Biochemist: The target is bacterial NADH-ubiquinone oxidoreductase chain F: MFSVSGHVVKPANFEVSMGMPFKELLELAGGMRDGAKLKAVIPGGSSTPVLTAEVAMGMTMDYDGIDKAGSMLGAGSVIVMDESTCMVEALTRLAHFYYDESCGQCTPCREGTGWLYRVLKRIMDGKGKADDINLLLGVQDKIQGNTICALGDAAAMPVESFIRCFREEFEYYIEHGKSMVKG

The starting minibinder is: SRREADGEIVREQFRRAGASPATLREARRIARLPSDEAALRALRRLARREGSVAAMQARINWQFMLWLDQ

Structure prediction before any mutation:
Amino acid sequence: MFSVSGHVVKPANFEVSMGMPFKELLELAGGMRDGAKLKAVIPGGSSTPVLTAEVAMGMTMDYDGIDKAGSMLGAGSVIVMDESTCMVEALTRLAHFYYDESCGQCTPCREGTGWLYRVLKRIMDGKGKADDINLLLGVQDKIQGNTICALGDAAAMPVESFIRCFREEFEYYIEHGKSMVKG
Amino acid sequence: SRREADGEIVREQFRRAGASPATLREARRIARLPSDEAALRALRRLARREGSVAAMQARINWQFMLWLDQ
């Protein structure tokens, strides 16, 4: 079973065979909303690596197919984003949610999620610095594998993949103080 | 409605995370609340009942889905 949500016509749970092409799963969800163009897909829920549209349209919905595409099956909660999505804003939202959920029992998790959110918020506020991308990558690297629970890894993994797949948007935001997508 | 559809998706995620029947009933109630703000407030309280990482993940997914719906 895969869940499909986000910028699709018919978000729902779908009972489908493992190995179905992502393209067909998207069609079961009614396709992209209002004729929008696919930009990004998170195939295993918000804690798994994001994929570009090109990569997602070529993958199959099974463990090996998603792994080869560079992500993870996870909970099978497919989140679909169209070209109206600012990836800097999306990542900032996720970082905020993970920071809010941190229980505070593990210093790397609590402080790390706080740093991720604060740096992203600074970029969003137009006060980003040239070294902020390297700072984000360094902080997420320090979190992964160093927390008591999986929340830290879940918070860190989107940071790496969002920056890797959509680096230009982060660079633009830092340089110009505004979204490349939303102005 | 999209919020009801998102709610059914997340309720299934809670079920797979081993959430109690009480939590599943509460998730369904939350999905039918009259506003996104009411649903988000109730969702934050729901997390306190279920401490598993999978339940926290479902909660974060729901918040992100609601944001994307706007």

Structural biologist: Every structure and binding outcome here is computed, not measured.

Biochemist: What do R2N, Q13N, M56K and D69S do?

Structural biologist: Predicted binding is essentially unchanged. Asn2 loses arginine's hydrogen bonds to the target's Gly6 and Val8 backbone, while Lys56 gains one to target Glu101. These may offset each other. The starting design remains our template.

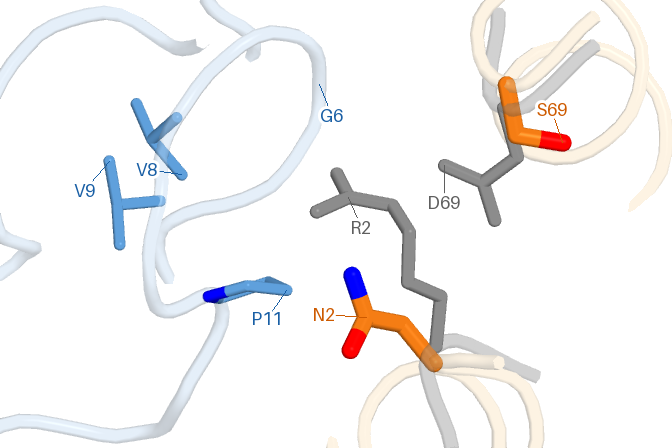
R2N and D69S near target Gly6, Val8 and Pro11, with old side chains gray, new ones orange and target residues blue. In every panel, a dashed line is a polar contact in that particular model; the text goes by what most predictions agree on, which may be fewer bonds.

Biochemist: And E8R, Q57N, Q63H and L68K?

Structural biologist: This candidate is predicted to bind far worse. Binder Leu68 lies against the target's Gly6, His7 and Met81, whereas charged lysine finds no lasting contact. Hydrogen bonds from positions 8 and 57 to target Asn13 and Ser47 also vanish, so the blame may be shared.

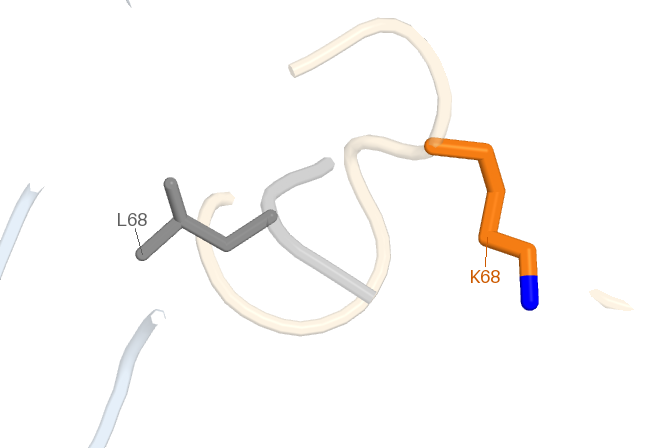
L68K, with the old binder overlaid on the new pose and no target residue close enough to draw.

Biochemist: What about E12D, I60F, F64L and D69E?

Structural biologist: Predicted binding is weaker. Phe64, on the binder's fourth helix, fills a hydrophobic patch formed by target Ile79, Met81, Ala90, Leu94 and Phe97. The smaller leucine keeps only Ile79, a plausible cost, though Asp12 also loses target Met1.

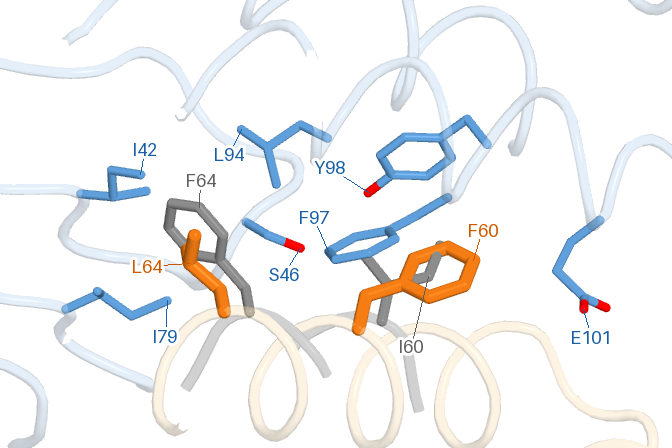
I60F and F64L beside target Ile79, Leu94, Phe97 and Tyr98.

Biochemist: Suppose we take I9V, Q57E, F64W and D69N?

Structural biologist: That is a poorer predicted binder. Trp64 reaches further, to target Ile42 and Phe162, but Val9 in the first helix loses the target's Ser3 and Ser5. Extra contact need not mean better fit, and no swap is isolated here.

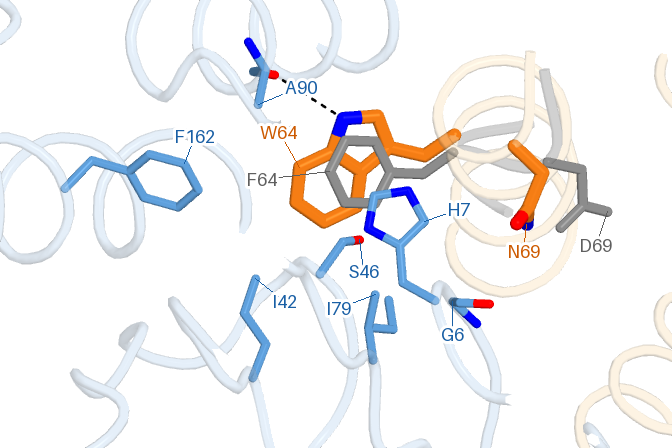
F64W and D69N with target Gly6, His7, Ile42, Ala90 and Phe162.

Biochemist: How do V53P and I60V fare?

Structural biologist: Predicted binding is stronger, and this becomes the template. Pro53 retains the contact with target Ala150. Val60 keeps the target's Phe97 and Tyr98 but leaves Glu101, while binder Met56 settles against Glu101 and Leu151. Either swap could be responsible.

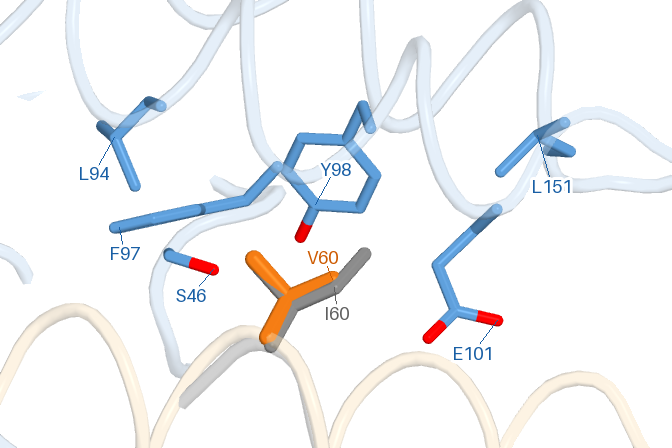
I60V near target Phe97, Tyr98, Glu101 and Leu151.

Biochemist: And R59A alone?

Structural biologist: It is predicted to bind worse. Alanine cannot replace arginine's salt bridge to target Glu101. Binder Arg44 picks up that acid and neighbouring Asp100, apparently without making up the loss.

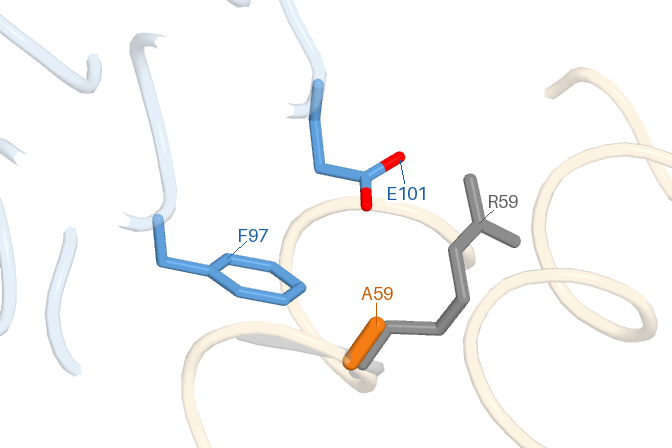
R59A beside target Phe97 and Glu101.

Biochemist: What does L68F do?

Structural biologist: Predicted binding is much weaker. The ring keeps leucine's neighbours and adds target Ile79, but the backbone hydrogen bond to target His7 goes, and binder Phe64 loses target Met81. The rigid ring probably fits this corner badly.

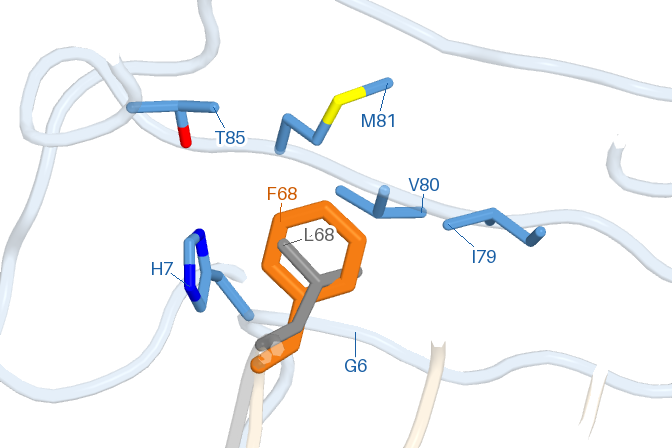
L68F among target Gly6, His7, Ile79 and Met81.

Biochemist: Then R2Y, D6E, P53R and F64P?

Structural biologist: A far poorer predicted binder, with no reliable placement on the target and so no new contacts to read. Proline at 64 removes the central aromatic ring and probably disrupts the helix, though the other swaps may contribute.

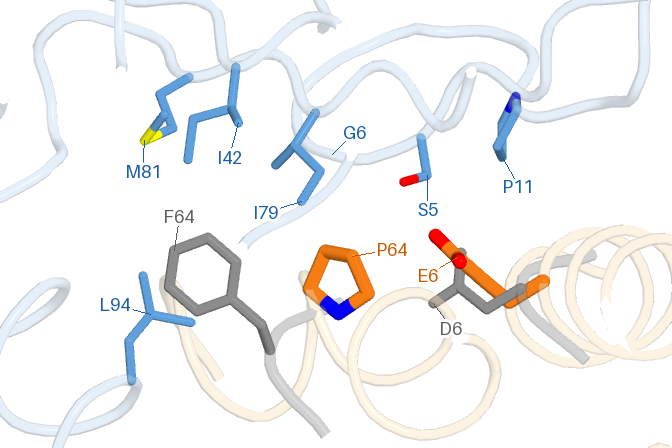
F64P and D6E with target Ser5, Pro11, Ile79, Met81 and Leu94.

Biochemist: What happens with W62F?

Structural biologist: It is predicted to bind better and becomes the template. Neither ring makes lasting contact with the target. Binder Arg59 now rests against target Glu101, but the contacts don't really explain the gain.

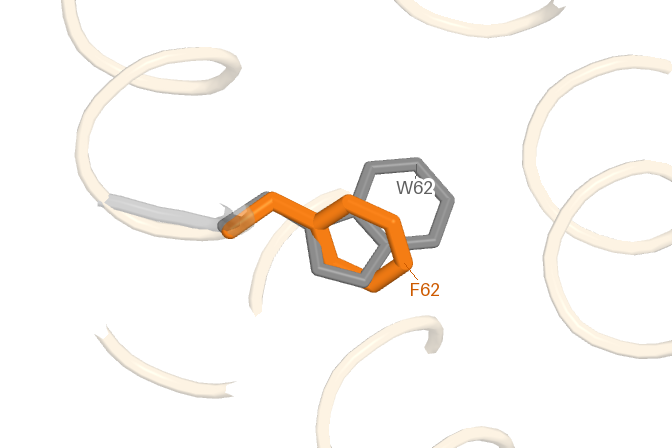
W62F, with no target residue near enough to show.

Biochemist: And Q63N, M65S, W67R and L68Y?

Structural biologist: Predicted binding is far weaker, and the pose is too uncertain to interpret. In the template, these positions cover the target's Phe97, Ser5, Ala90 and Met81, among others. Making them more polar together plausibly strips away too much hydrophobic surface.

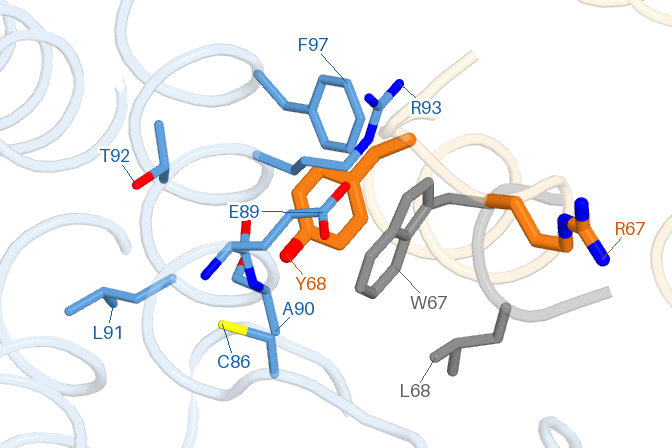
L68Y and W67R overlaid on the earlier design's pose, near target Glu89, Ala90 and Arg93.

Biochemist: What about W67F?

Structural biologist: The candidate is predicted to bind about as well, so the template stays. Phenylalanine loses target Thr85 but still lies along the target helix at Glu89, Ala90 and Arg93. A smaller aromatic ring seems sufficient.

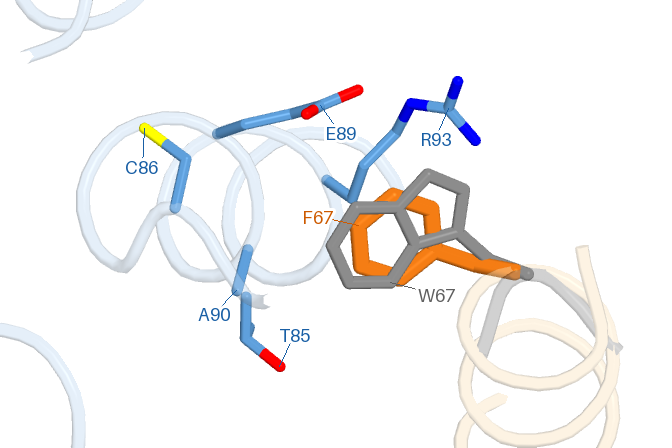
W67F against target Thr85, Glu89, Ala90 and Arg93.

Biochemist: How about S35T and V60I?

Structural biologist: Predicted binding holds level, and neither is adopted. Binder position 35 sits in a loop and doesn't engage the target either way. Ile60 regains target Glu101 without evident benefit, hinting that Pro53 mattered more in the earlier pair.

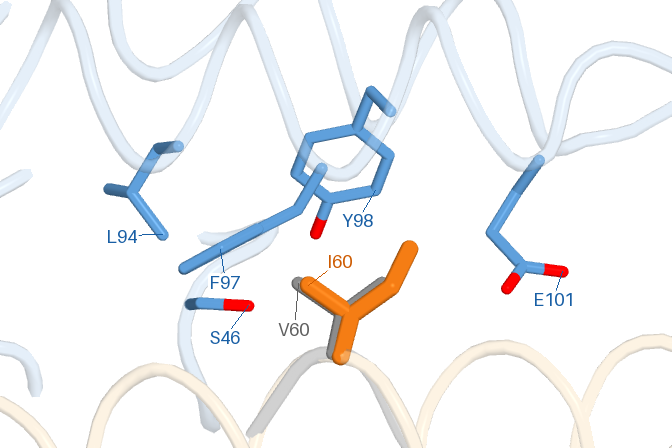
V60I beside target Phe97, Tyr98 and Glu101.

Biochemist: And S35T and V60I together with R59W and N61D?

Structural biologist: This is a better predicted binder, and all four carry forward. Trp59 trades arginine's salt bridges for a hydrogen bond to target Glu101 while still lying against it, and binder Arg44 and Arg48 now pair with that acid. Asp61 keeps asparagine's hydrogen bonds to target Ser46. Since S35T and V60I together were neutral, R59W, N61D or both likely help.

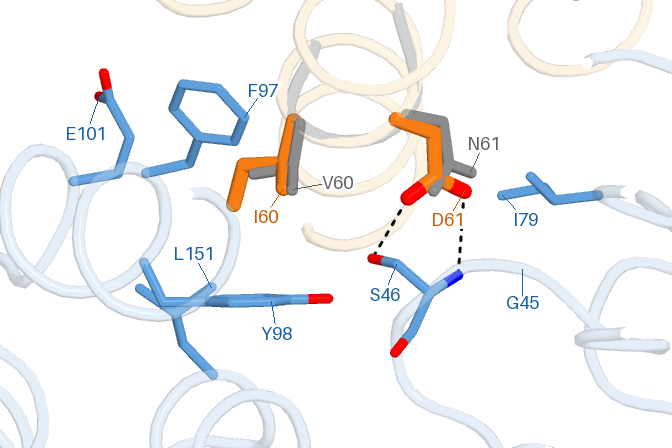
V60I and N61D near target Ser46, Phe97, Tyr98 and Glu101.

Biochemist: What of R16K, R44W, R48Y and L68M?

Structural biologist: Predicted binding is much weaker. The binder's third helix loses its salt bridges to target Glu101, with Trp44 offering only a hydrogen bond. Lys16 and Met68 preserve their predecessors' contacts, so lost charge pairing is the likeliest cause, though binder Phe64 also slips off target Met81.

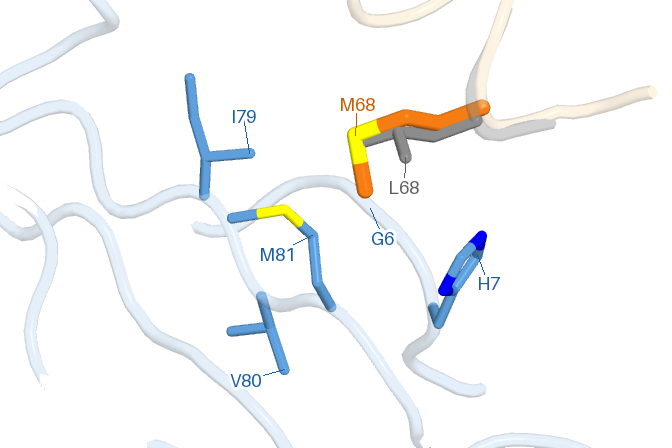
L68M with target Gly6, His7, Ile79 and Met81.

Biochemist: And D6W with R16E?

Structural biologist: It is predicted to bind far worse. Position 6 only grazes the target before and after. Arg16 donates a hydrogen bond to the backbone of target Ala75, which glutamate cannot do. That may be the main cost, but the swaps aren't separated.

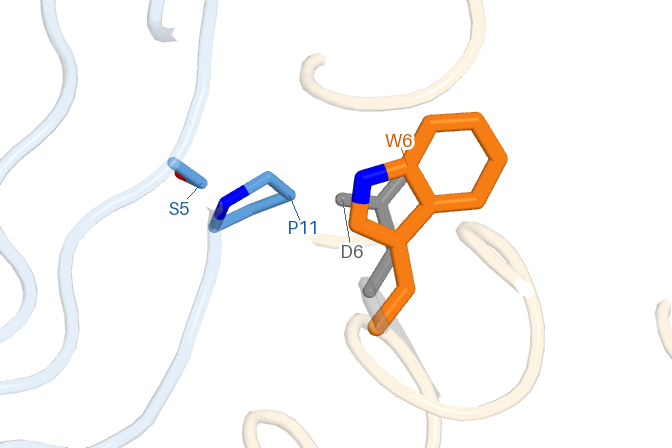
D6W near target Ser5 and Pro11.

Biochemist: Which design comes out best?

Structural biologist: The one carrying S35T, V53P, R59W, N61D and W62F, with position 60 back at isoleucine. Its modelled interface is confident, and it is predicted to bind far better than the start: SRREADGEIVREQFRRAGASPATLREARRIARLPTDEAALRALRRLARREGSPAAMQAWIDFQFMLWLDQ

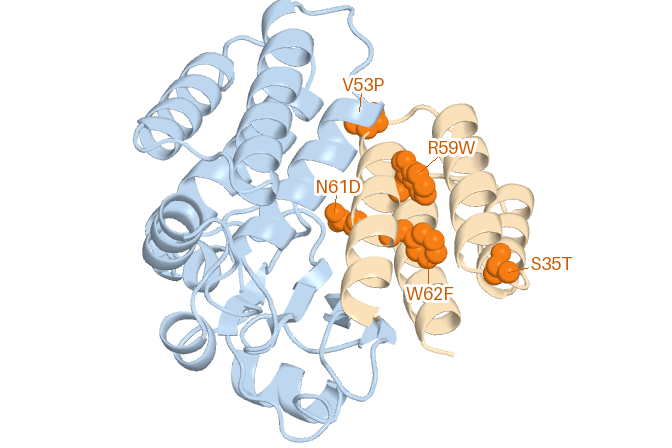
The final complex, target pale blue and binder pale orange, with side chains that differ from the start as orange spheres.

Biochemist: So what does this target want from a binder?

Structural biologist: The predictions favor a hydrophobic helix face: phenylalanine at binder position 64 for the target patch around Ile79 and Leu94, leucine at 68 by target His7 and Met81, an aromatic at 67, and isoleucine or valine at 60 against target Phe97 and Tyr98. Proline suits position 53 and phenylalanine suits 62.

They also favor surrounding target Glu101 with binder Arg44, Arg48 and a large hydrogen-bonding side chain at 59. Binder Asp61 holds target Ser46, while the first helix contributes Ile9 against the target's strands and Arg16 as a backbone hydrogen-bond donor.

Avoid alanine at 59 and phenylalanine at 68. On less direct evidence from combined swaps, also avoid replacing Phe64, making the hydrophobic face polar, reversing the charge at 16 or removing the arginines facing target Glu101.